The target is a putative 2-succinyl-6-hydroxy-2,4-cyclohexadiene-1-carboxylate synthase from Pasteurellaceae.

Target sequence: MDEQITLCFLHGLLGSGEDWQEVIQYIQKNAPLIKCITLDLPFHGDEKKTCVKDFAETEIFIQKEIERKIGNESYWLIGYSLGGRIALDFVLQKNVNKNLQGLILEGANFGLSSEEERKARWANDVKWANRFATEALSNVLADWYQQKVFSHLNDKQRQALITKRAGNSGTGIAQMLKATSLAKQEYFLSPSWIIKWEIFRKQHHVVYICGERDEKFKKLAKNIQIPMRVIPNAGHNSHQENPEAFAQSLLDYVKSCYEV

Starting nanobody, numbered sequentially along the chain: QVQLVESGGGLVQAGGSLKVSCAASGRTISDFIMAWFRQAPGKEREFVSGILFSGRTVYADSVKGRFTISRDNTKNTVSLQMDSLKPEDTAVYYCAALTHSDDKDNPGGILAYWGQGTQVTVSS

The two are predicted to dock like this:
Amino acid sequence: MDEQITLCFLHGLLGSGEDWQEVIQYIQKNAPLIKCITLDLPFHGDEKKTCVKDFAETEIFIQKEIERKIGNESYWLIGYSLGGRIALDFVLQKNVNKNLQGLILEGANFGLSSEEERKARWANDVKWANRFATEALSNVLADWYQQKVFSHLNDKQRQALITKRAGNSGTGIAQMLKATSLAKQEYFLSPSWIIKWEIFRKQHHVVYICGERDEKFKKLAKNIQIPMRVIPNAGHNSHQENPEAFAQSLLDYVKSCYEV
Amino acid sequence: QVQLVESGGGLVQAGGSLKVSCAASGRTISDFIMAWFRQAPGKEREFVSGILFSGRTVYADSVKGRFTISRDNTKNTVSLQMDSLKPEDTAVYYCAALTHSDDKDNPGGILAYWGQGTQVTVSS
């Protein structure tokens, strides 16, 4: 019964499947029977020419990629930040088929509860999108990594990220920011969605992963009462800031779901 | 499987109170998210209130503060106390038992067992 474990990884904004390389290398060494698949999101990595207008089109693309790369096999979905928000929307919009075993969310947001917050977030995302579309990418990235969620990084770490992300298409990132803005996401803890979320959690394995220094998202996970694993010596992007600890925690959780 | 029978509906003046109840048989209500929905003439069925697996309660914005959902696992019943009733609350109220679907063609879907409904009419 379902002995093949397949992990499907969704990266965050400005990233690609390459972001999971160190985690996957650890898994290949320490649990070689586990299959690891990465997806590049629209406008990212090898999918820079793939365009989407909203969450719905993004999820159609993700569904097709899962079918293409995994087929009818059982799989786990792991999503970081934007990729986690896309994974969450995907599994709750009835895109989940019989093959999904679990959902692992790293620093993903469940949506905004008020119209005031959505309006403010949209204005902010549009401002960033305009900068990505029109300014030199390195300048935009320098300001991007000054945001509070990255406040734990030193200047050397920020510069490394700026350099790593320089290959992105600014116009593509601008479109993705708007298409999958948090302002456009459903509030999955609302009365309209909370029942579906609770039934999903009853039927599937779910865990939240946060870096030790990611205070905002640790608080979010506690407030929604989702089981949480904390990655030491890491902030928001824990799978890149401490990939060995992230991979070990992920493997320990997944293995525990198959014990007895 | 589980069978649900609502009771307690009727006619009430605006500002009044009414309690509807749902008796379950065949299975225990603790196996489900128990919920109330309502459907006014010419409108779609809408969510009113629910009790989650944890026992936490959820309410639609339109009824929050006026309605109280409760369950009694010993009697295998769920109830909806409706206070400060308005003409807009006029509807057929349905009890629902919600769980995951075992349907292979719709994995992860929601399976709902419905009662027959009970009419609540609020006169102005």

Every structure and binding verdict here comes from prediction, and none has been measured.

## Candidate 1: R56M and L98F

Is it correct to say that the R56M, L98F variant outperforms the reference, the best design so far and for now the starting nanobody?

Yes, it is predicted to bind better, and both edits carry forward. In CDR2, binder position 56 only grazes target Q225 as either arginine or methionine. In CDR3, binder F98 rests against target I195, as the leucine did. A broad ring may cover that hydrophobic helix residue more fully, but the contact partners are unchanged and neither edit can take sole credit.

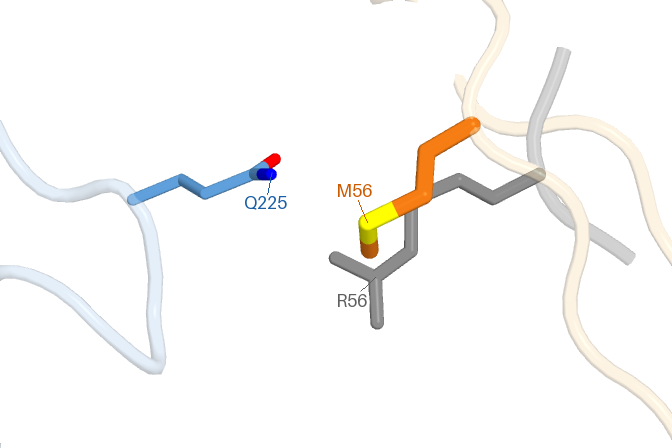
R56M near target Q225, with the old side chain gray, the new one orange and target residues blue. Throughout, dashed lines are the polar contacts of just the one model drawn; the text goes by what most predictions agree on, which may be fewer bonds.

## Candidate 2: I110V

Does binding rise after I110V in CDR3?

Yes, predicted binding rises, and this becomes the reference. Valine is one carbon smaller than isoleucine, yet still lies against target K196 and I199. Nearby, binder D105 gains a salt bridge with target K98, and binder N106 a hydrogen bond to target N95. The smaller side chain may let CDR3 settle closer to that target loop.

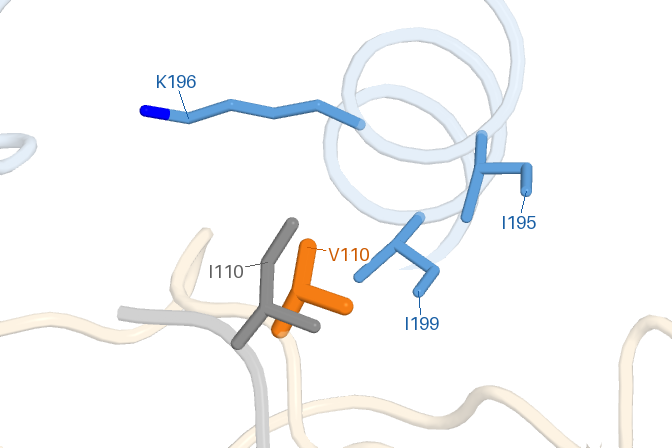
I110V with target I195, K196 and I199.

## Candidate 3: N106Y and G108A

Do N106Y and G108A, both in CDR3, make a better, worse or equivalent binder?

A better binder, by prediction, and both edits are kept. Binder Y106 gives up the asparagine's hydrogen bond to target N95 but spreads across target N95, V96 and N97. Binder A108 meets target F200, where glycine only skimmed the surrounding surface. Binder D105 also gains a backbone-to-backbone hydrogen bond with target K98, and binder P107 a backbone hydrogen bond to target Q203. The loop appears better seated, though the edits' shares cannot be separated.

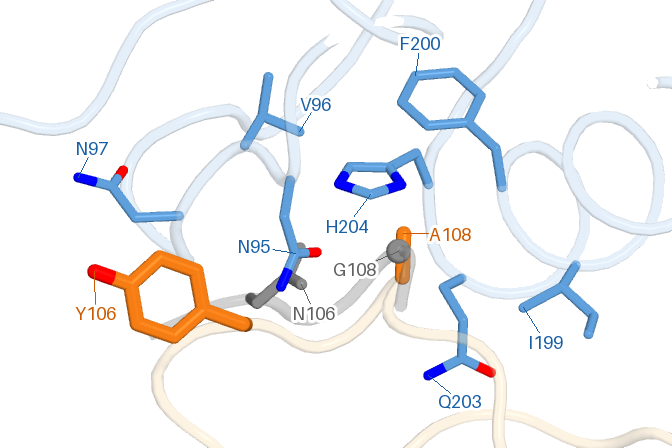
N106Y and G108A with target N95, V96, N97, I199, F200, Q203 and H204.

## Candidate 4: P107L

Could P107L in CDR3 cost the binder some of its grip?

Yes, the modelled grip loosens greatly, so the reference stands. Proline sits against target K98 and makes the backbone hydrogen bond to target Q203, whereas leucine touches target V96 and H204. Binder D105 loses its backbone bond to target K98, and binder A108 leaves target F200. Proline's ring restricts the backbone and probably holds the loop in a shape that serves its neighbors.

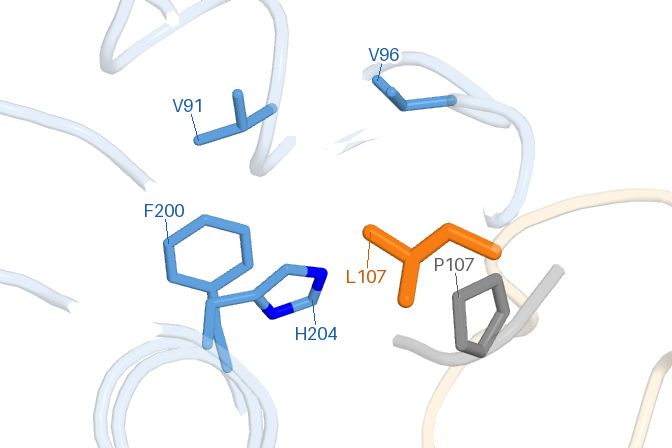
P107L with target V91, V96, F200 and H204, the old binder laid onto the new pose.

## Candidate 5: I33T

Is I33T in CDR1 expected to enhance or reduce affinity?

It is expected to reduce it sharply, and is dropped. Isoleucine contacts target I195 and E198, while threonine reaches only I195. Binder V58 picks up target I194, but the bond from binder P107 to target Q203 disappears. A shorter, polar side chain is probably a poor cover for this largely hydrophobic stretch of helix.

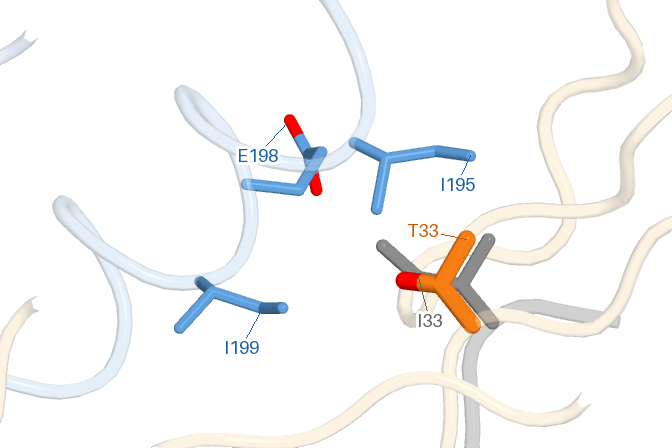
I33T with target I195, E198 and I199.

## Candidate 6: I33L and H100W

Does the variant with I33L in CDR1 and H100W in CDR3 outperform the reference?

No, it is predicted to underperform badly, and neither edit is kept. Binder L33 retains contact with target I195 and E198. Binder W100 extends beyond histidine's partner, target Q203, to I199 and K202, and framework F37 reaches target I195. Despite this wider coverage, binder P107 loses its bond to target Q203. Tryptophan's bulk or leucine's different branching may shift the fit, but either could be responsible.

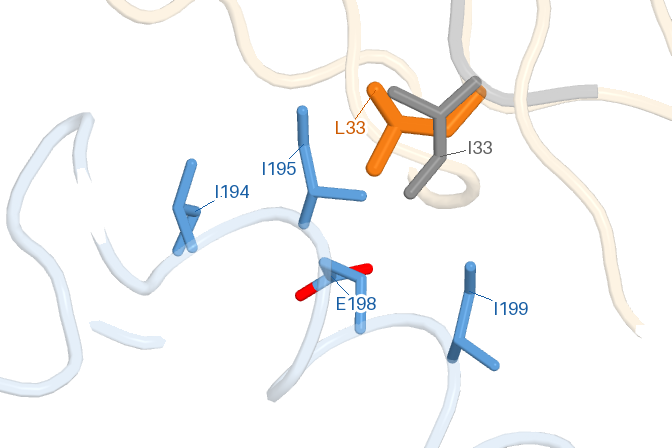
I33L with target I194, I195, E198 and I199.

## Candidate 7: G109K

Does binding go up after G109K in CDR3?

Yes, computed binding goes up, making this the new reference. Glycine hardly reaches target I199, whereas lysine lies against target N95. No salt bridge appears, so the benefit plausibly comes from the long side chain's added surface, or from a backbone less flexible than glycine's.

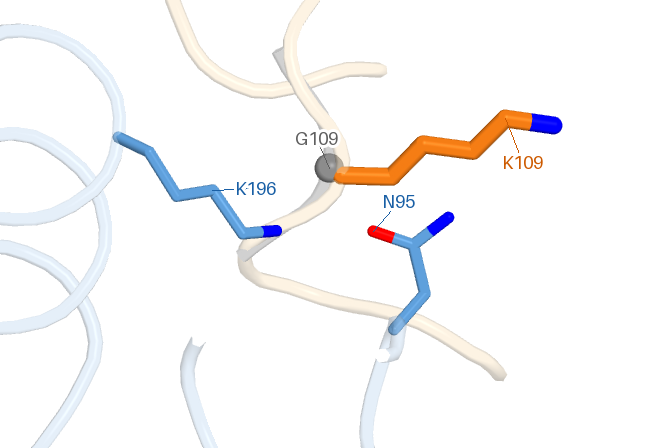
G109K with target N95 and K196.

## Candidate 8: P107A

Is the P107A variant a better, worse or equivalent binder?

It is predicted to be a far worse binder, so proline stays. Alanine loses proline's contact with target K98 and its bond to target Q203, merely brushing target I199, Q203 and H204. Binder D105 loses both its backbone bond and its salt bridge to target K98, and binder Y106 slips off target V96. Since small alanine and larger leucine both disrupt the loop's contacts, proline's rigidity probably matters more than its size.

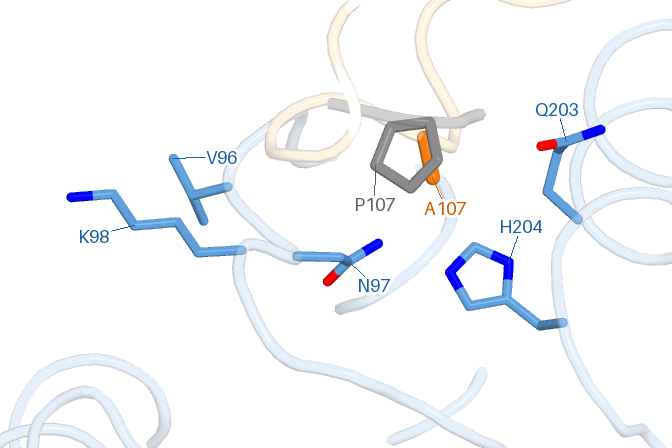
P107A with target V96, N97, K98, Q203 and H204.

## Candidate 9: D105S

Could D105S in CDR3 loosen the binder's hold?

No, the predicted hold stays about the same, and the reference keeps its aspartate. Serine gives up the salt bridge with target K98 but preserves the backbone-to-backbone hydrogen bond. The charge pair evidently adds little, perhaps because water competes for both partners.

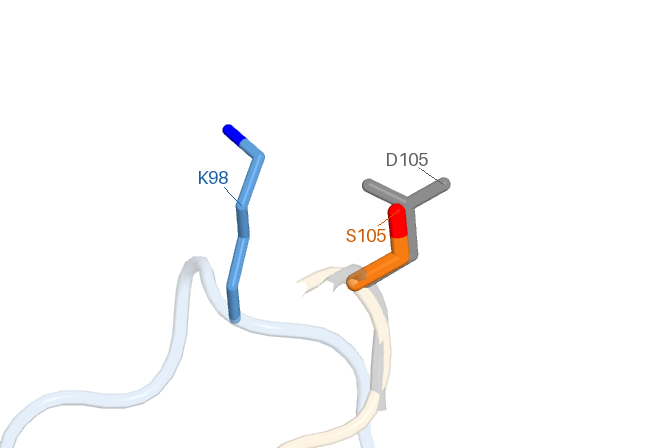
D105S with target K98.

## Candidate 10: F53L and H100R

Are F53L in CDR2 and H100R in CDR3 expected to enhance or reduce affinity?

A large reduction is expected, and both are discarded. Binder F53 spans target E198, I199 and K202, but leucine keeps only K202. Binder R100 stays against target Q203 and adds a hydrogen bond to it, while binder P107 loses its own. Binder I33 gains target I199. Losing the ring's coverage of the helix is a plausible cause, though arginine may also disturb CDR3.

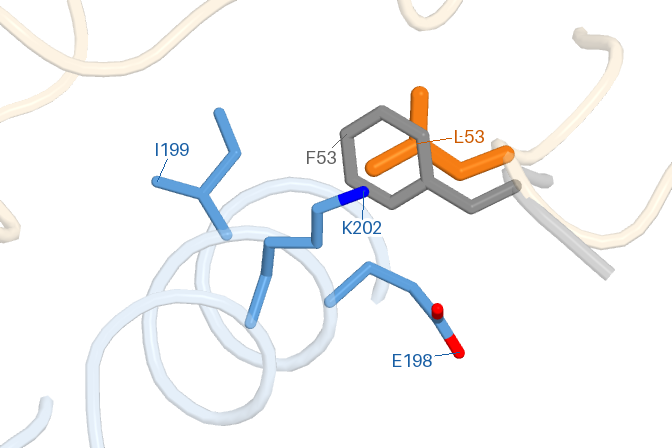
F53L with target E198, I199 and K202.

## Candidate 11: A108G and K109G

Is it correct that restoring both CDR3 glycines, through A108G and K109G, beats the reference?

No, the variant is predicted to underperform, and the reference remains. Binder G108 trades contact with target F200 for a backbone hydrogen bond to target K196. Binder G109 leaves target N95 and only grazes target K196 and I199. Binder I33 gains target I199, but binder P107 loses its bond to target Q203. Adjacent glycines likely leave the loop too flexible, with little surface to offer. This agrees with the gain from G109K, but does not isolate alanine's contribution.

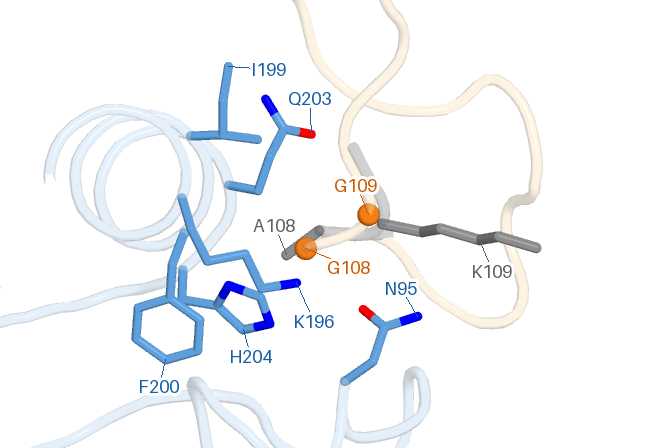
A108G and K109G with target N95, K196, I199, F200, Q203 and H204.

## Candidate 12: Y106L

Does binding rise after Y106L in CDR3?

No, predicted binding stays roughly flat, so tyrosine is retained. Leucine touches target N95 but misses V96 and N97. Tyrosine's wider reach therefore seems dispensable, and a medium-sized hydrophobic side chain serves about as well.

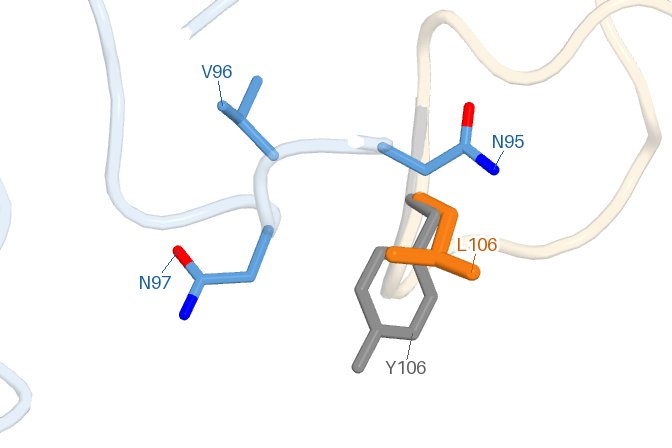
Y106L with target N95, V96 and N97.

## Candidate 13: M56T and Y106N

Do M56T in CDR2 and Y106N in CDR3 give a better, worse or equivalent binder?

A worse binder in the prediction, and neither edit carries forward. Binder T56, like methionine, scarcely meets target Q225. Binder N106 only skims target N95 and V96, giving up tyrosine's close fit, and binder K109 loses target N95 too. The contact changes point toward the small, polar asparagine, although an effect of M56T cannot be excluded.

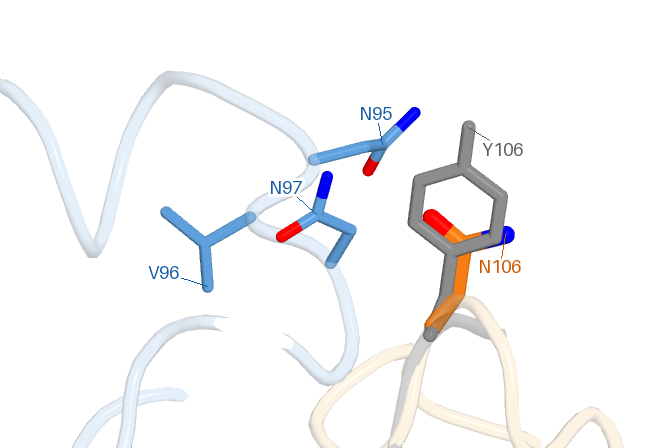
Y106N with target N95, V96 and N97.

## Candidate 14: F98I and D105V

Could F98I and D105V, both in CDR3, weaken the binder's grip?

Yes, the modelled grip weakens severely, and both are dropped. Binder I98 still meets target I195, but binder V105 makes no lasting contact, forfeiting the salt bridge and backbone bond to target K98. Binder Y106 moves from target N95 and V96 toward K98, which binder P107 leaves, while binder H100 gains target I199 and K202. Since serine tolerates losing the charge, valine's branching may be distorting the backbone. Removing the ring at binder position 98 could contribute as well.

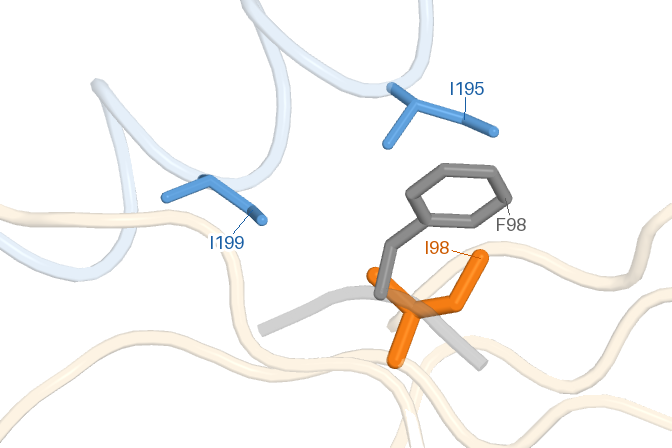
F98I with target I195 and I199.

## Candidate 15: Y106W

Is Y106W in CDR3 expected to enhance or reduce affinity?

It is expected to reduce it greatly, so the reference is unchanged. Tryptophan keeps target N97 but exchanges N95 and V96 for K98 and H204. Binder D105 loses its backbone bond and salt bridge to target K98, and binder P107 its bond to target Q203, though binder V58 gains target I194. The double ring seems too bulky for a spot that accepts tyrosine or leucine, and probably displaces the loop.

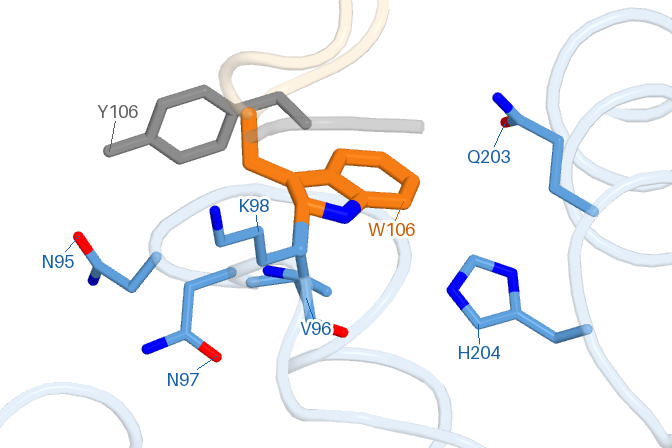
Y106W with target N95, V96, N97, K98, Q203 and H204.

## What the predictions favor

The best design overall is candidate 7, which carries R56M, L98F, N106Y, G108A, G109K and I110V. It is predicted to bind far better than the start, with a confidently modelled interface.

Final sequence: QVQLVESGGGLVQAGGSLKVSCAASGRTISDFIMAWFRQAPGKEREFVSGILFSGMTVYADSVKGRFTISRDNTKNTVSLQMDSLKPEDTAVYYCAAFTHSDDKDYPAKVLAYWGQGTQVTVSS

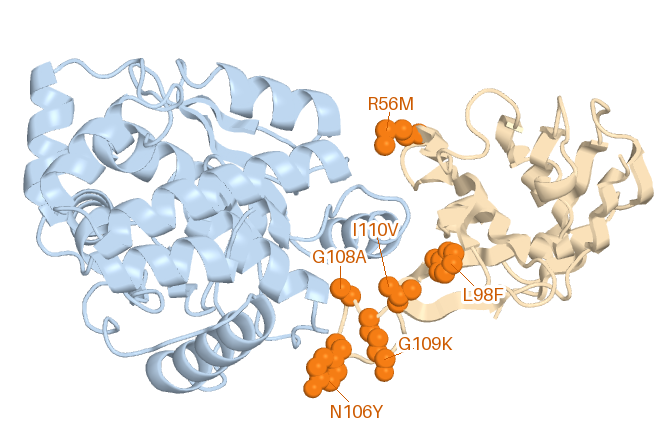
The final complex, with the target pale blue, the binder pale orange and side chains that differ from the start as orange spheres.

Along the target helix from I194 to Q203, the predictions favor mostly hydrophobic cover: binder I33 and F98 against target I195, binder L52 against I194 and E198, and binder F53 across E198, I199 and K202. Binder V110 suits target K196 and I199 better than isoleucine does. Binder A108 meets target F200, H100 meets target Q203, and framework F47 meets target P191. Apart from positions 33 and 110, these preferences rest on paired edits or contacts alone.

At the target loop from N95 to K98, the predictions favor a well-shaped CDR3. That means proline at binder position 107, tyrosine or leucine at 106, lysine over glycine at 109, and aspartate or serine at 105, either of which keeps the backbone bond to target K98.

They argue against replacing binder P107, putting tryptophan at 106 or threonine at 33, and restoring the glycine pair. Replacing binder F53 or H100, or placing valine at 105, is suspect on paired evidence only. Extra contacts are no guarantee of better predicted binding when CDR3 loses its backbone bonds to target K98 or Q203.